Designing a minibinder for a YhcH/YjgK/YiaL family protein

The target is a YhcH/YjgK/YiaL family protein from Oscillospiraceae.

Target sequence: MVFDNMQNLARYHGLGERFRTALEWMAKADLTGAKSGDRLEIDGDNVFARYFEVDTHPAEGSMPEGHEHYADIQCLLEGEEAVGYALKAGRAPAKPYDPAGDIAFWDVPFSTIRLNPGDFYIVWPEDLHAPRIALGDPSPVRVLVVKVKLD

Starting binder: MSFWAKKIAKVLEEYKDDEEFKELLEKLQALYEKLKDKDDYKEALMELIDVLREFGDDAEEILFKFFAR

In silico complex, binder last:
Amino acid sequence: MVFDNMQNLARYHGLGERFRTALEWMAKADLTGAKSGDRLEIDGDNVFARYFEVDTHPAEGSMPEGHEHYADIQCLLEGEEAVGYALKAGRAPAKPYDPAGDIAFWDVPFSTIRLNPGDFYIVWPEDLHAPRIALGDPSPVRVLVVKVKLD
Amino acid sequence: MSFWAKKIAKVLEEYKDDEEFKELLEKLQALYEKLKDKDDYKEALMELIDVLREFGDDAEEILFKFFAR
Repeated sequence: MVFDNMQNLARYHGLGERFRTALEWMAKADLTGAKSGDRLEIDGDNVFARYFEVDTHPAEGSMPEGHEHYADIQCLLEGEEAVGYALKAGRAPAKPYDPAGDIAFWDVPFSTIRLNPGDFYIVWPEDLHAPRIALGDPSPVRVLVVKVKLD
Repeated sequence: MSFWAKKIAKVLEEYKDDEEFKELLEKLQALYEKLKDKDDYKEALMELIDVLREFGDDAEEILFKFFAR
């Protein structure tokens, strides 16, 4: 897992060429006119982003998610958000992995990490994350999710 | 209503006139009616997963609306 601020995106260019493509795009991204749920093309299915405007939700009952073929770069653009974090540690998901969405969910406890606007995290398949957790009452956030294909 | 019930509502509105996904949208509508008066994140997510998995790859476009990956 990486947790940092957008001021330091270039620090992570060495993770690989697709990560560099994603991080360089994030440094220059113009989201003017983007609508919630929009898919933003960067390098076909190898690197793409989705932009969201959603409300946060309580940590209680939340289940962290994991992926198999993509890493996530998740960035808080505006609002107050926390992310739940746990290592997968060989544990089985609550329901079978869904290859169509590259996703599964784990019914496991997690630690909560507060984001400020401009903070981002990177999670690999060994990392479980529960995004959009409220720090108090549910509130609106603007977020960017960049997907980087690992294989 | 839960986070996932709100997402179901948005997808139903976005695809309301779509004939390609008619059967999936009918199941999502039924699920929304079941969940709209509840505020249980885990229950809503577990049921949504079951509905989407029933359609496998046929749900792929709509699945990405829920699990923005």

Every structure and binding effect here is predicted by computer, and none is measured in a laboratory.

1. We begin with asparagine in place of binder Lys42 and tryptophan in place of Met46, both in helix 3. The candidate ranks far worse. In the starting design, Lys42 forms a salt bridge with target Asp107, while Met46 lies against target Met63, Ala94 and Lys95. Losing the charge or adding bulk could each hurt, but the new complex is too uncertain to tell us.

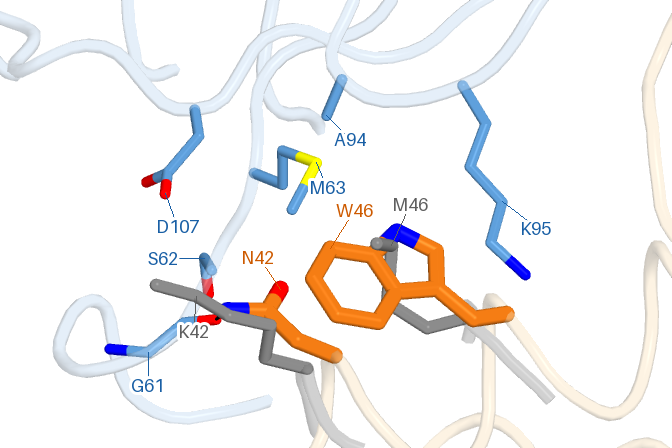
Asn42 and Trp46 near target Met63, Lys95 and Asp107, with old side chains in gray, new ones in orange and target residues in blue. Only one of the repeated predictions is pictured each time, with dashes for its possible hydrogen bonds; the text goes by what most predictions agree on, which may be fewer bonds.

2. Next come lysine in place of binder Phe3, in helix 1, and tryptophan in place of Phe67, in the tail after helix 4. This pair ranks far worse. The binder moves, and each position loses a hydrophobic partner: Lys3 keeps target His57 but leaves Val54, and Trp67 keeps target Phe105 but leaves Ile103. Either loss might matter.

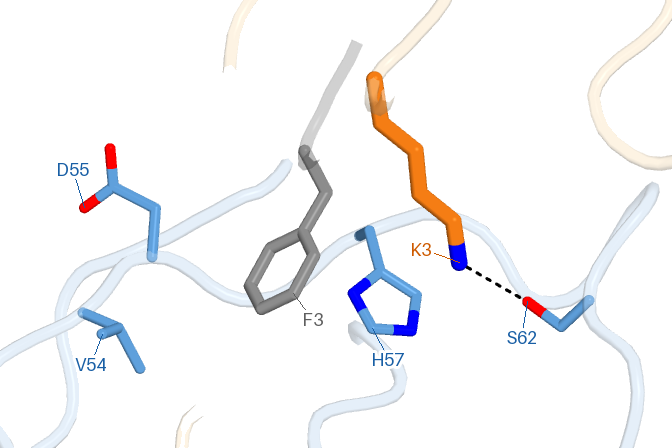
Lysine in place of Phe3, with target Val54, Asp55 and His57.

3. With aspartate in place of binder Leu45, leucine in place of Asp57 and phenylalanine in place of Arg69, the design ranks far worse, and no reliable complex emerges. Asp57 and Arg69 only graze the target, whereas Leu45 rests on target Met63 and Phe105. A charge against that nonpolar patch is my main suspect, though it is not tested alone.

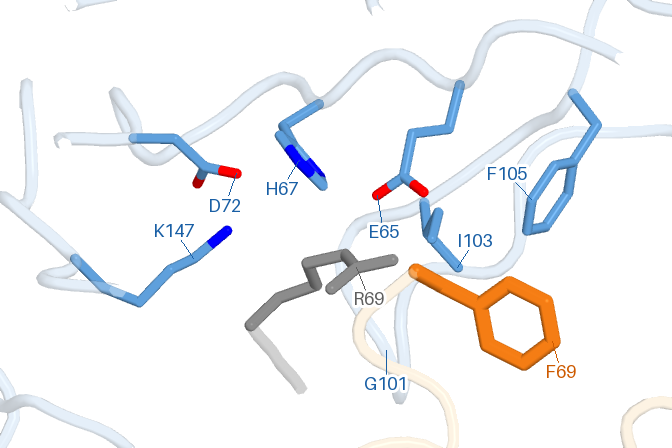
Phenylalanine in place of Arg69, with target Glu65, Ile103 and Lys147.

4. Now take glutamine in place of binder Phe64, in helix 4, with lysine in place of Ala68 and phenylalanine in place of Arg69. The result ranks far worse. Phe69 finds target Ile103, and position 64 stays marginal. But Ala68 sits snugly against target Arg50 and Phe52, and lysine loses that fit, perhaps because it is long and carries the same charge as the arginine.

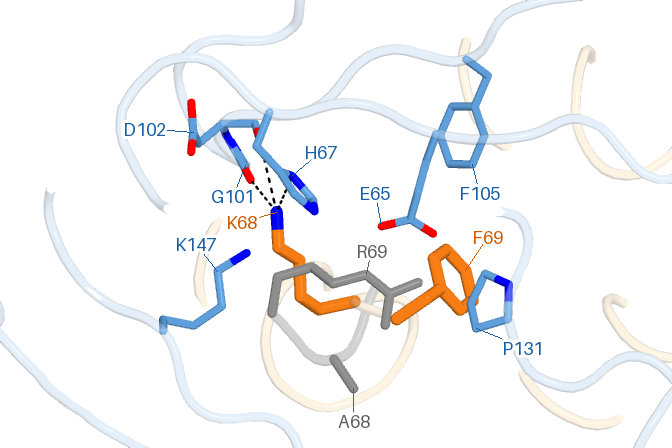
Phe69 and Lys68, with target Glu65, His67, Phe105 and Lys147.

5. This candidate has glutamine in place of both binder Lys7, in helix 1, and Arg69. It ranks better and becomes the best design so far. Gln7 brushes target Val54, where lysine has no lasting contact, and Gln69 trades faint contacts with target Phe48, Arg50 and Gly101 for one with Val145. Such light touches hardly explain the gain, though shedding positive charge may help.

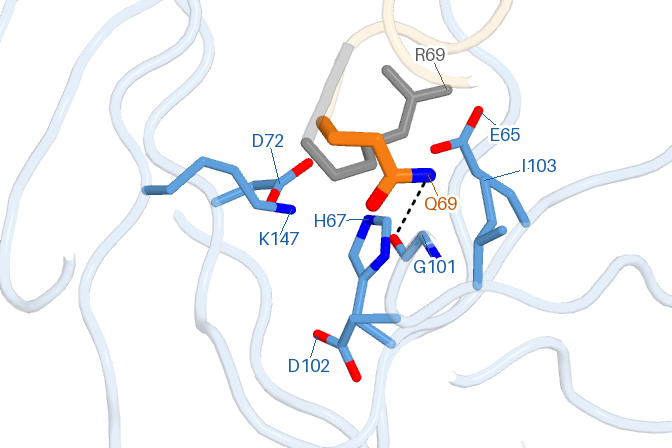
Glutamine in place of Arg69, with target Glu65, Ile103 and Lys147.

6. Keeping both glutamines, we add methionine in place of binder Leu45 and proline in place of Glu60. The candidate ranks far worse, with no dependable placement on the target. Methionine is a mild change for the contact with target Met63 and Phe105. Glu60 merely skims target Ala100, but it belongs to helix 4, which proline could distort.

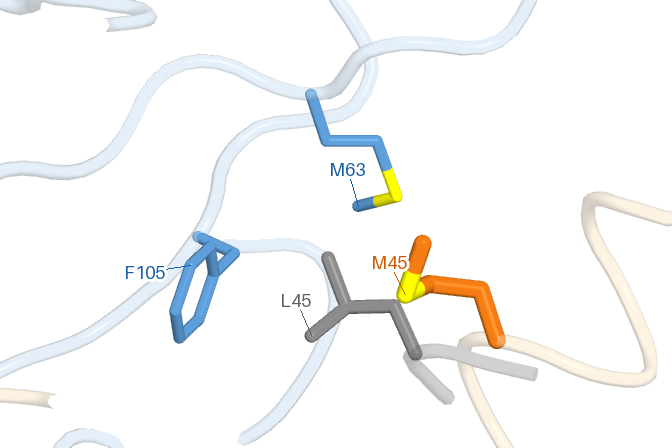
Methionine in place of Leu45, with target Met63 and Phe105.

7. Here is a single substitution in helix 3, methionine in place of binder Arg53, and it ranks far worse. The arginine leans on target Pro96 and hydrogen bonds to the backbone of Pro96 and Tyr97. Methionine's side chain cannot donate those bonds and contacts target Asp98 instead, while the whole binder slides. I infer that a grip on this target loop helps hold the binder in position.

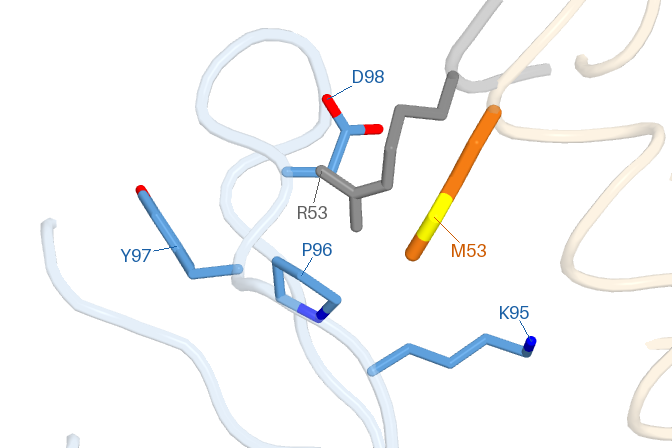
Methionine in place of Arg53, with target Lys95, Pro96, Tyr97 and Asp98.

8. Glycine in place of binder Arg53, together with histidine in place of Gln69, ranks worse. His69 gains contacts with target Glu65 and Ile103, but glycine has no side chain to offer the Pro96 loop, and it tends to loosen a helix. The new tail contacts apparently do not make up the difference.

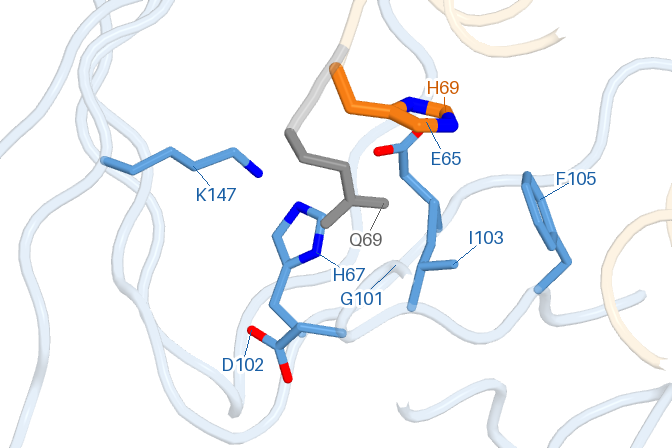
Histidine in place of Gln69, with target Glu65, His67 and Ile103.

9. We turn to phenylalanine in place of binder Met46 and tyrosine in place of Phe67, a combination that ranks worse. Phe46 keeps target Met63, Ala94 and Lys95 and adds a backbone hydrogen bond to Lys95. Tyr67, however, comes away from target Ile103 and Phe105, and the binder repositions. Its hydroxyl may be unwelcome on that greasy surface.

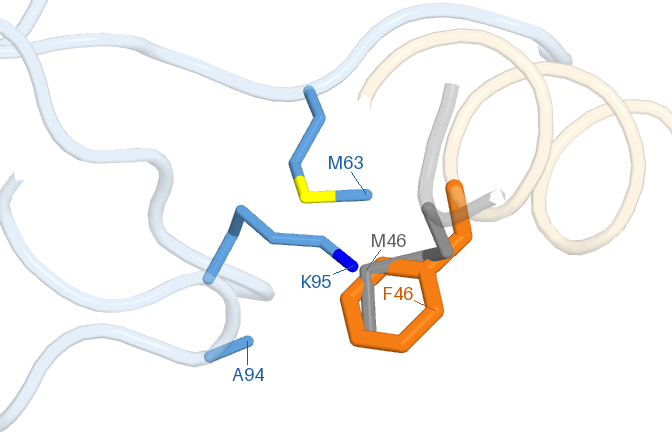
Phenylalanine in place of Met46, with target Met63, Ala94 and Lys95.

10. What about glutamate in place of binder Ile49, in helix 3? It ranks far worse, and the binding arrangement can no longer be predicted with confidence. Isoleucine nestles against target Lys95 and Phe105. You might expect an acid to welcome the lysine, but this spot seems to need nonpolar contact with the lysine's carbon chain and the aromatic ring.

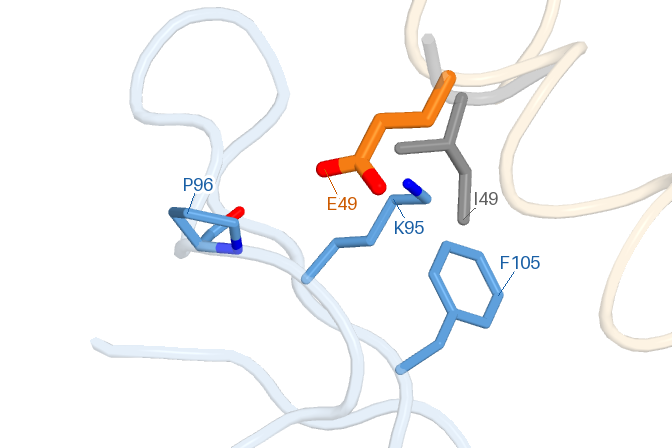
Glutamate in place of Ile49, with target Lys95, Pro96 and Phe105.

11. Aspartate in place of binder Glu60 ranks worse. Both acids only skim target Ala100, so the direct contact explains little. Elsewhere, binder Arg53 loses its hydrogen bond to the backbone of target Tyr97, though we cannot tell whether that is the cause.

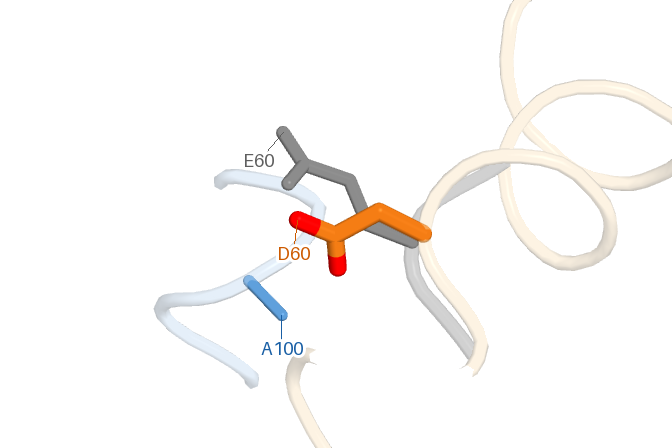
Aspartate in place of Glu60, beside target Ala100.

12. With valine in place of the same Glu60, the ranking is essentially unchanged, so glutamate stays. Valine makes fuller contact with target Ala100, and binder Lys10 gains a salt bridge to target Asp55. Against that, binder Phe3 leaves target Val54 and Arg53 again loses its bond to Tyr97. Gains and losses may simply cancel.

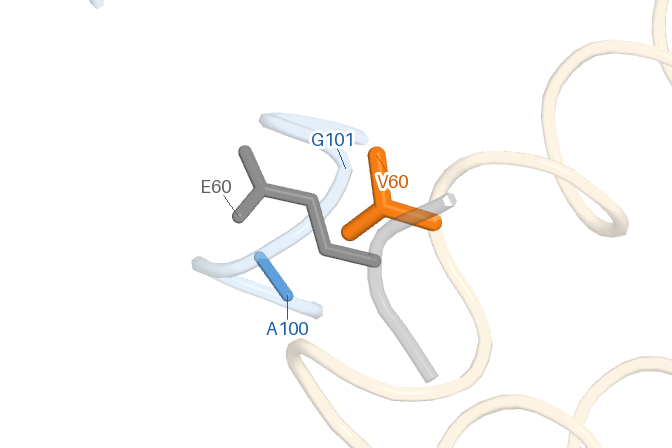
Valine in place of Glu60, with target Ala100 and Gly101.

13. Now we combine methionine in place of binder Arg53 with arginine in place of Gln69. This candidate ranks worse. As before, Met53 gives up the backbone bonds and touches target Asp98. Arg69 contacts target Ile103 and hydrogen bonds to the backbone of Gly101, which may be why the drop is smaller than with methionine alone.

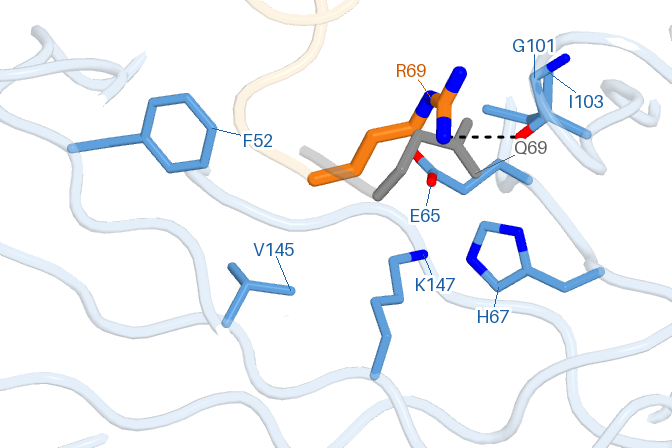
Arginine in place of Gln69, with target Glu65, Gly101 and Ile103.

14. Next are alanine in place of binder Leu45, tyrosine in place of Phe67 and asparagine in place of Gln69. Together they rank far worse. Asn69 hydrogen bonds to target Glu65, but Ala45 falls short of target Met63 and Phe105, Tyr67 again disengages, and the binder changes position. One polar bond probably cannot replace two hydrophobic anchors.

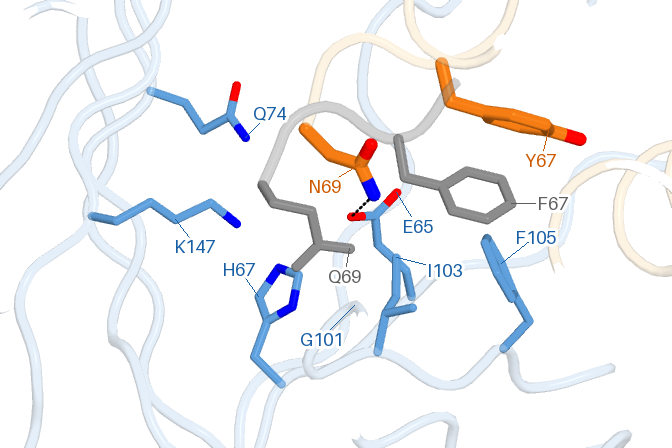
Asn69 and Tyr67, with target Glu65, Ile103 and Phe105.

15. Three substitutions fall in helix 3: glutamate in place of binder Tyr41, leucine in place of Ile49 and tyrosine in place of Arg53. The candidate ranks better, and all three enter the best design so far. Tyr53 keeps the hydrogen bond to the backbone of target Pro96 and spreads its contacts over Lys95, Asp98 and Phe105 too. Leu49 retains target Lys95 and Phe105, while Glu41 largely gives up tyrosine's hold on target His57, Gly61 and Ser62. The binder resettles, bringing Phe3 onto target Asp55, Thr56 and Pro58. Tyr53 is a plausible source of the gain, but it is not isolated.

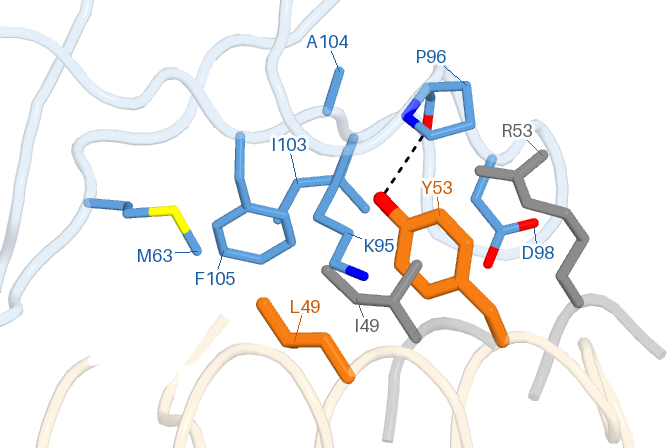
Tyr53 and Leu49, with target Lys95, Pro96, Asp98 and Phe105.

16. On that design, we try asparagine in place of both binder Leu49 and Glu60, plus lysine in place of Ala68. It ranks far worse. Asn49 lets go of target Lys95 and Phe105, and Asn60 loses the salt bridge that Glu60 now makes with target Arg50. Lys68 pairs with target Glu65 but abandons alanine's seat on Phe52, Val54 and Arg132. All three losses could contribute.

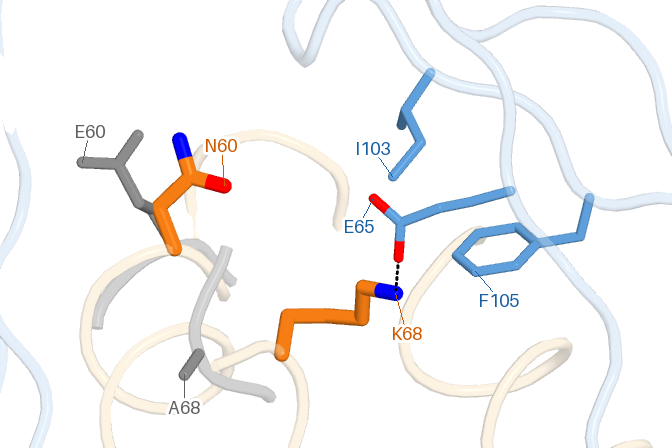
Lys68 and Asn60, with target Glu65, Ile103 and Phe105.

17. Consider isoleucine in place of binder Phe3, tyrosine in place of Leu45 and glutamate in place of Met46. This trio ranks far worse. Ile3 keeps target Pro58 and Pro138 but loses Asp55, Thr56 and His57. Glu46 brings a negative charge close to target Asp107, where repulsion is likely. Tyr45 does gain a hydrogen bond to the backbone of target Met63, but binder Lys42 loses contact with that residue.

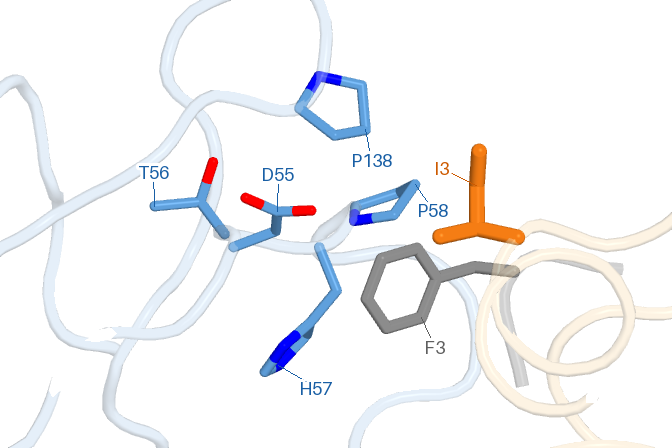
Isoleucine in place of Phe3, with target Thr56, His57, Pro58 and Pro138.

18. Arginine in place of binder Lys42, tryptophan in place of Tyr53 and leucine in place of Phe64 rank about level with the best design so far, and are not kept. Arg42 preserves the salt bridge to target Asp107 and adds hydrogen bonds to the backbone of Gly61 and Ser62. Trp53 keeps the bond to target Pro96 and also reaches Ile103. Possibly offsetting this, Leu64 loses target Phe52, and binder Glu60 parts from target Arg50.

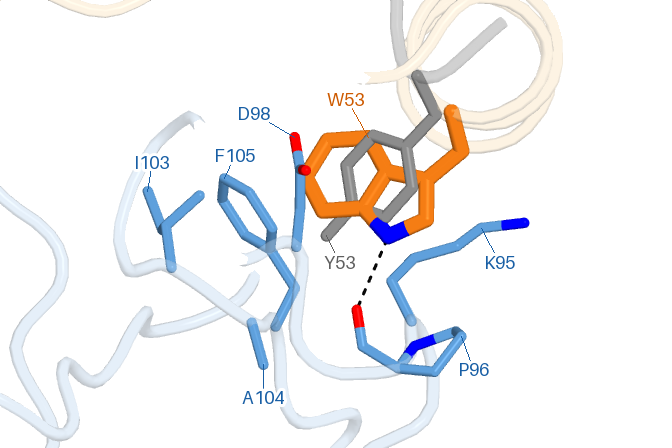
Tryptophan in place of Tyr53, with target Pro96, Asp98, Ile103 and Phe105.

19. Isoleucine in place of binder Leu49 restores the starting residue. It ranks better and is kept. Both isomers contact target Lys95 and Phe105, but now binder Leu52 and Phe67 also meet Phe105, and binder Leu45 reaches target Ser62. Isoleucine's branching may let its neighbors close in more tightly. It also suggests that candidate 15 improves despite its leucine.

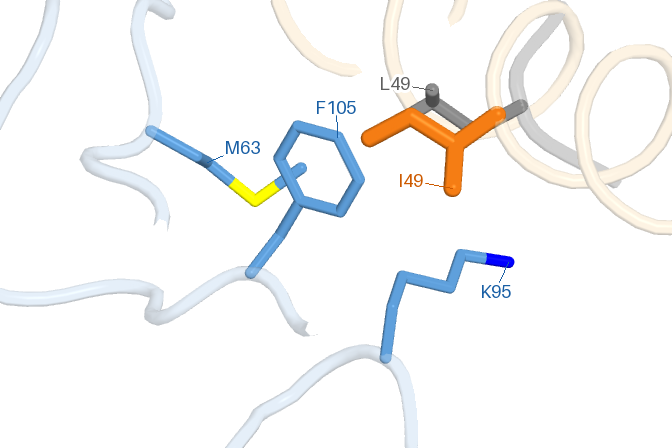
Isoleucine in place of Leu49, with target Met63, Lys95 and Phe105.

Candidate 19 is the best overall. It ranks far better than the start, with a confidently predicted interface, and differs at four positions: Gln7, Glu41, Tyr53 and Gln69.

Final binder: MSFWAKQIAKVLEEYKDDEEFKELLEKLQALYEKLKDKDDEKEALMELIDVLYEFGDDAEEILFKFFAQ

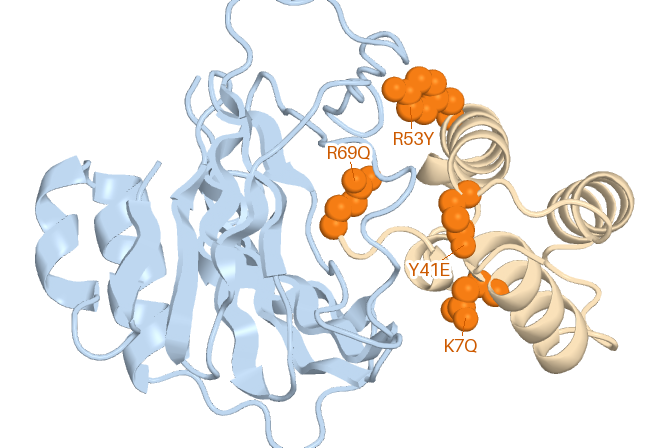
The final complex, with the target in pale blue, the binder in pale orange and side chains that differ from the start as orange spheres.

So what does this target want? The predictions favor a hydrophobic face on helix 3, with binder Leu45, Met46, Ile49 and Leu52 covering target Met63, Lys95 and Phe105, and Phe67 joining from the tail. The clearest evidence comes from single substitutions. Position 49 prefers isoleucine to leucine and rejects glutamate. Position 53 appears to need a hydrogen bond to the backbone of target Pro96, which survives with arginine, tyrosine or tryptophan but not with methionine or glycine.

Around that core, the predictions favor phenylalanine at binder position 3 against target Thr56 to Pro58 and Pro138, and a small residue at 68 against target Phe52 and Val54. They favor a positive side chain at 42 facing target Asp107. Further salt bridges join binder Lys10, Asp50 and Glu60 to target Asp55, Lys95 and Arg50, respectively, with binder Phe64 lying on target Arg50 and Phe52.

Avoid polar or charged residues at binder position 49 and, on the weaker evidence of combined substitutions, acids at 45 or 46, proline in helix 4, lysine at 68, and replacements for Phe3 or Phe67. In these predictions, an extra contact at the tip of the tail does not pay for a lost anchor.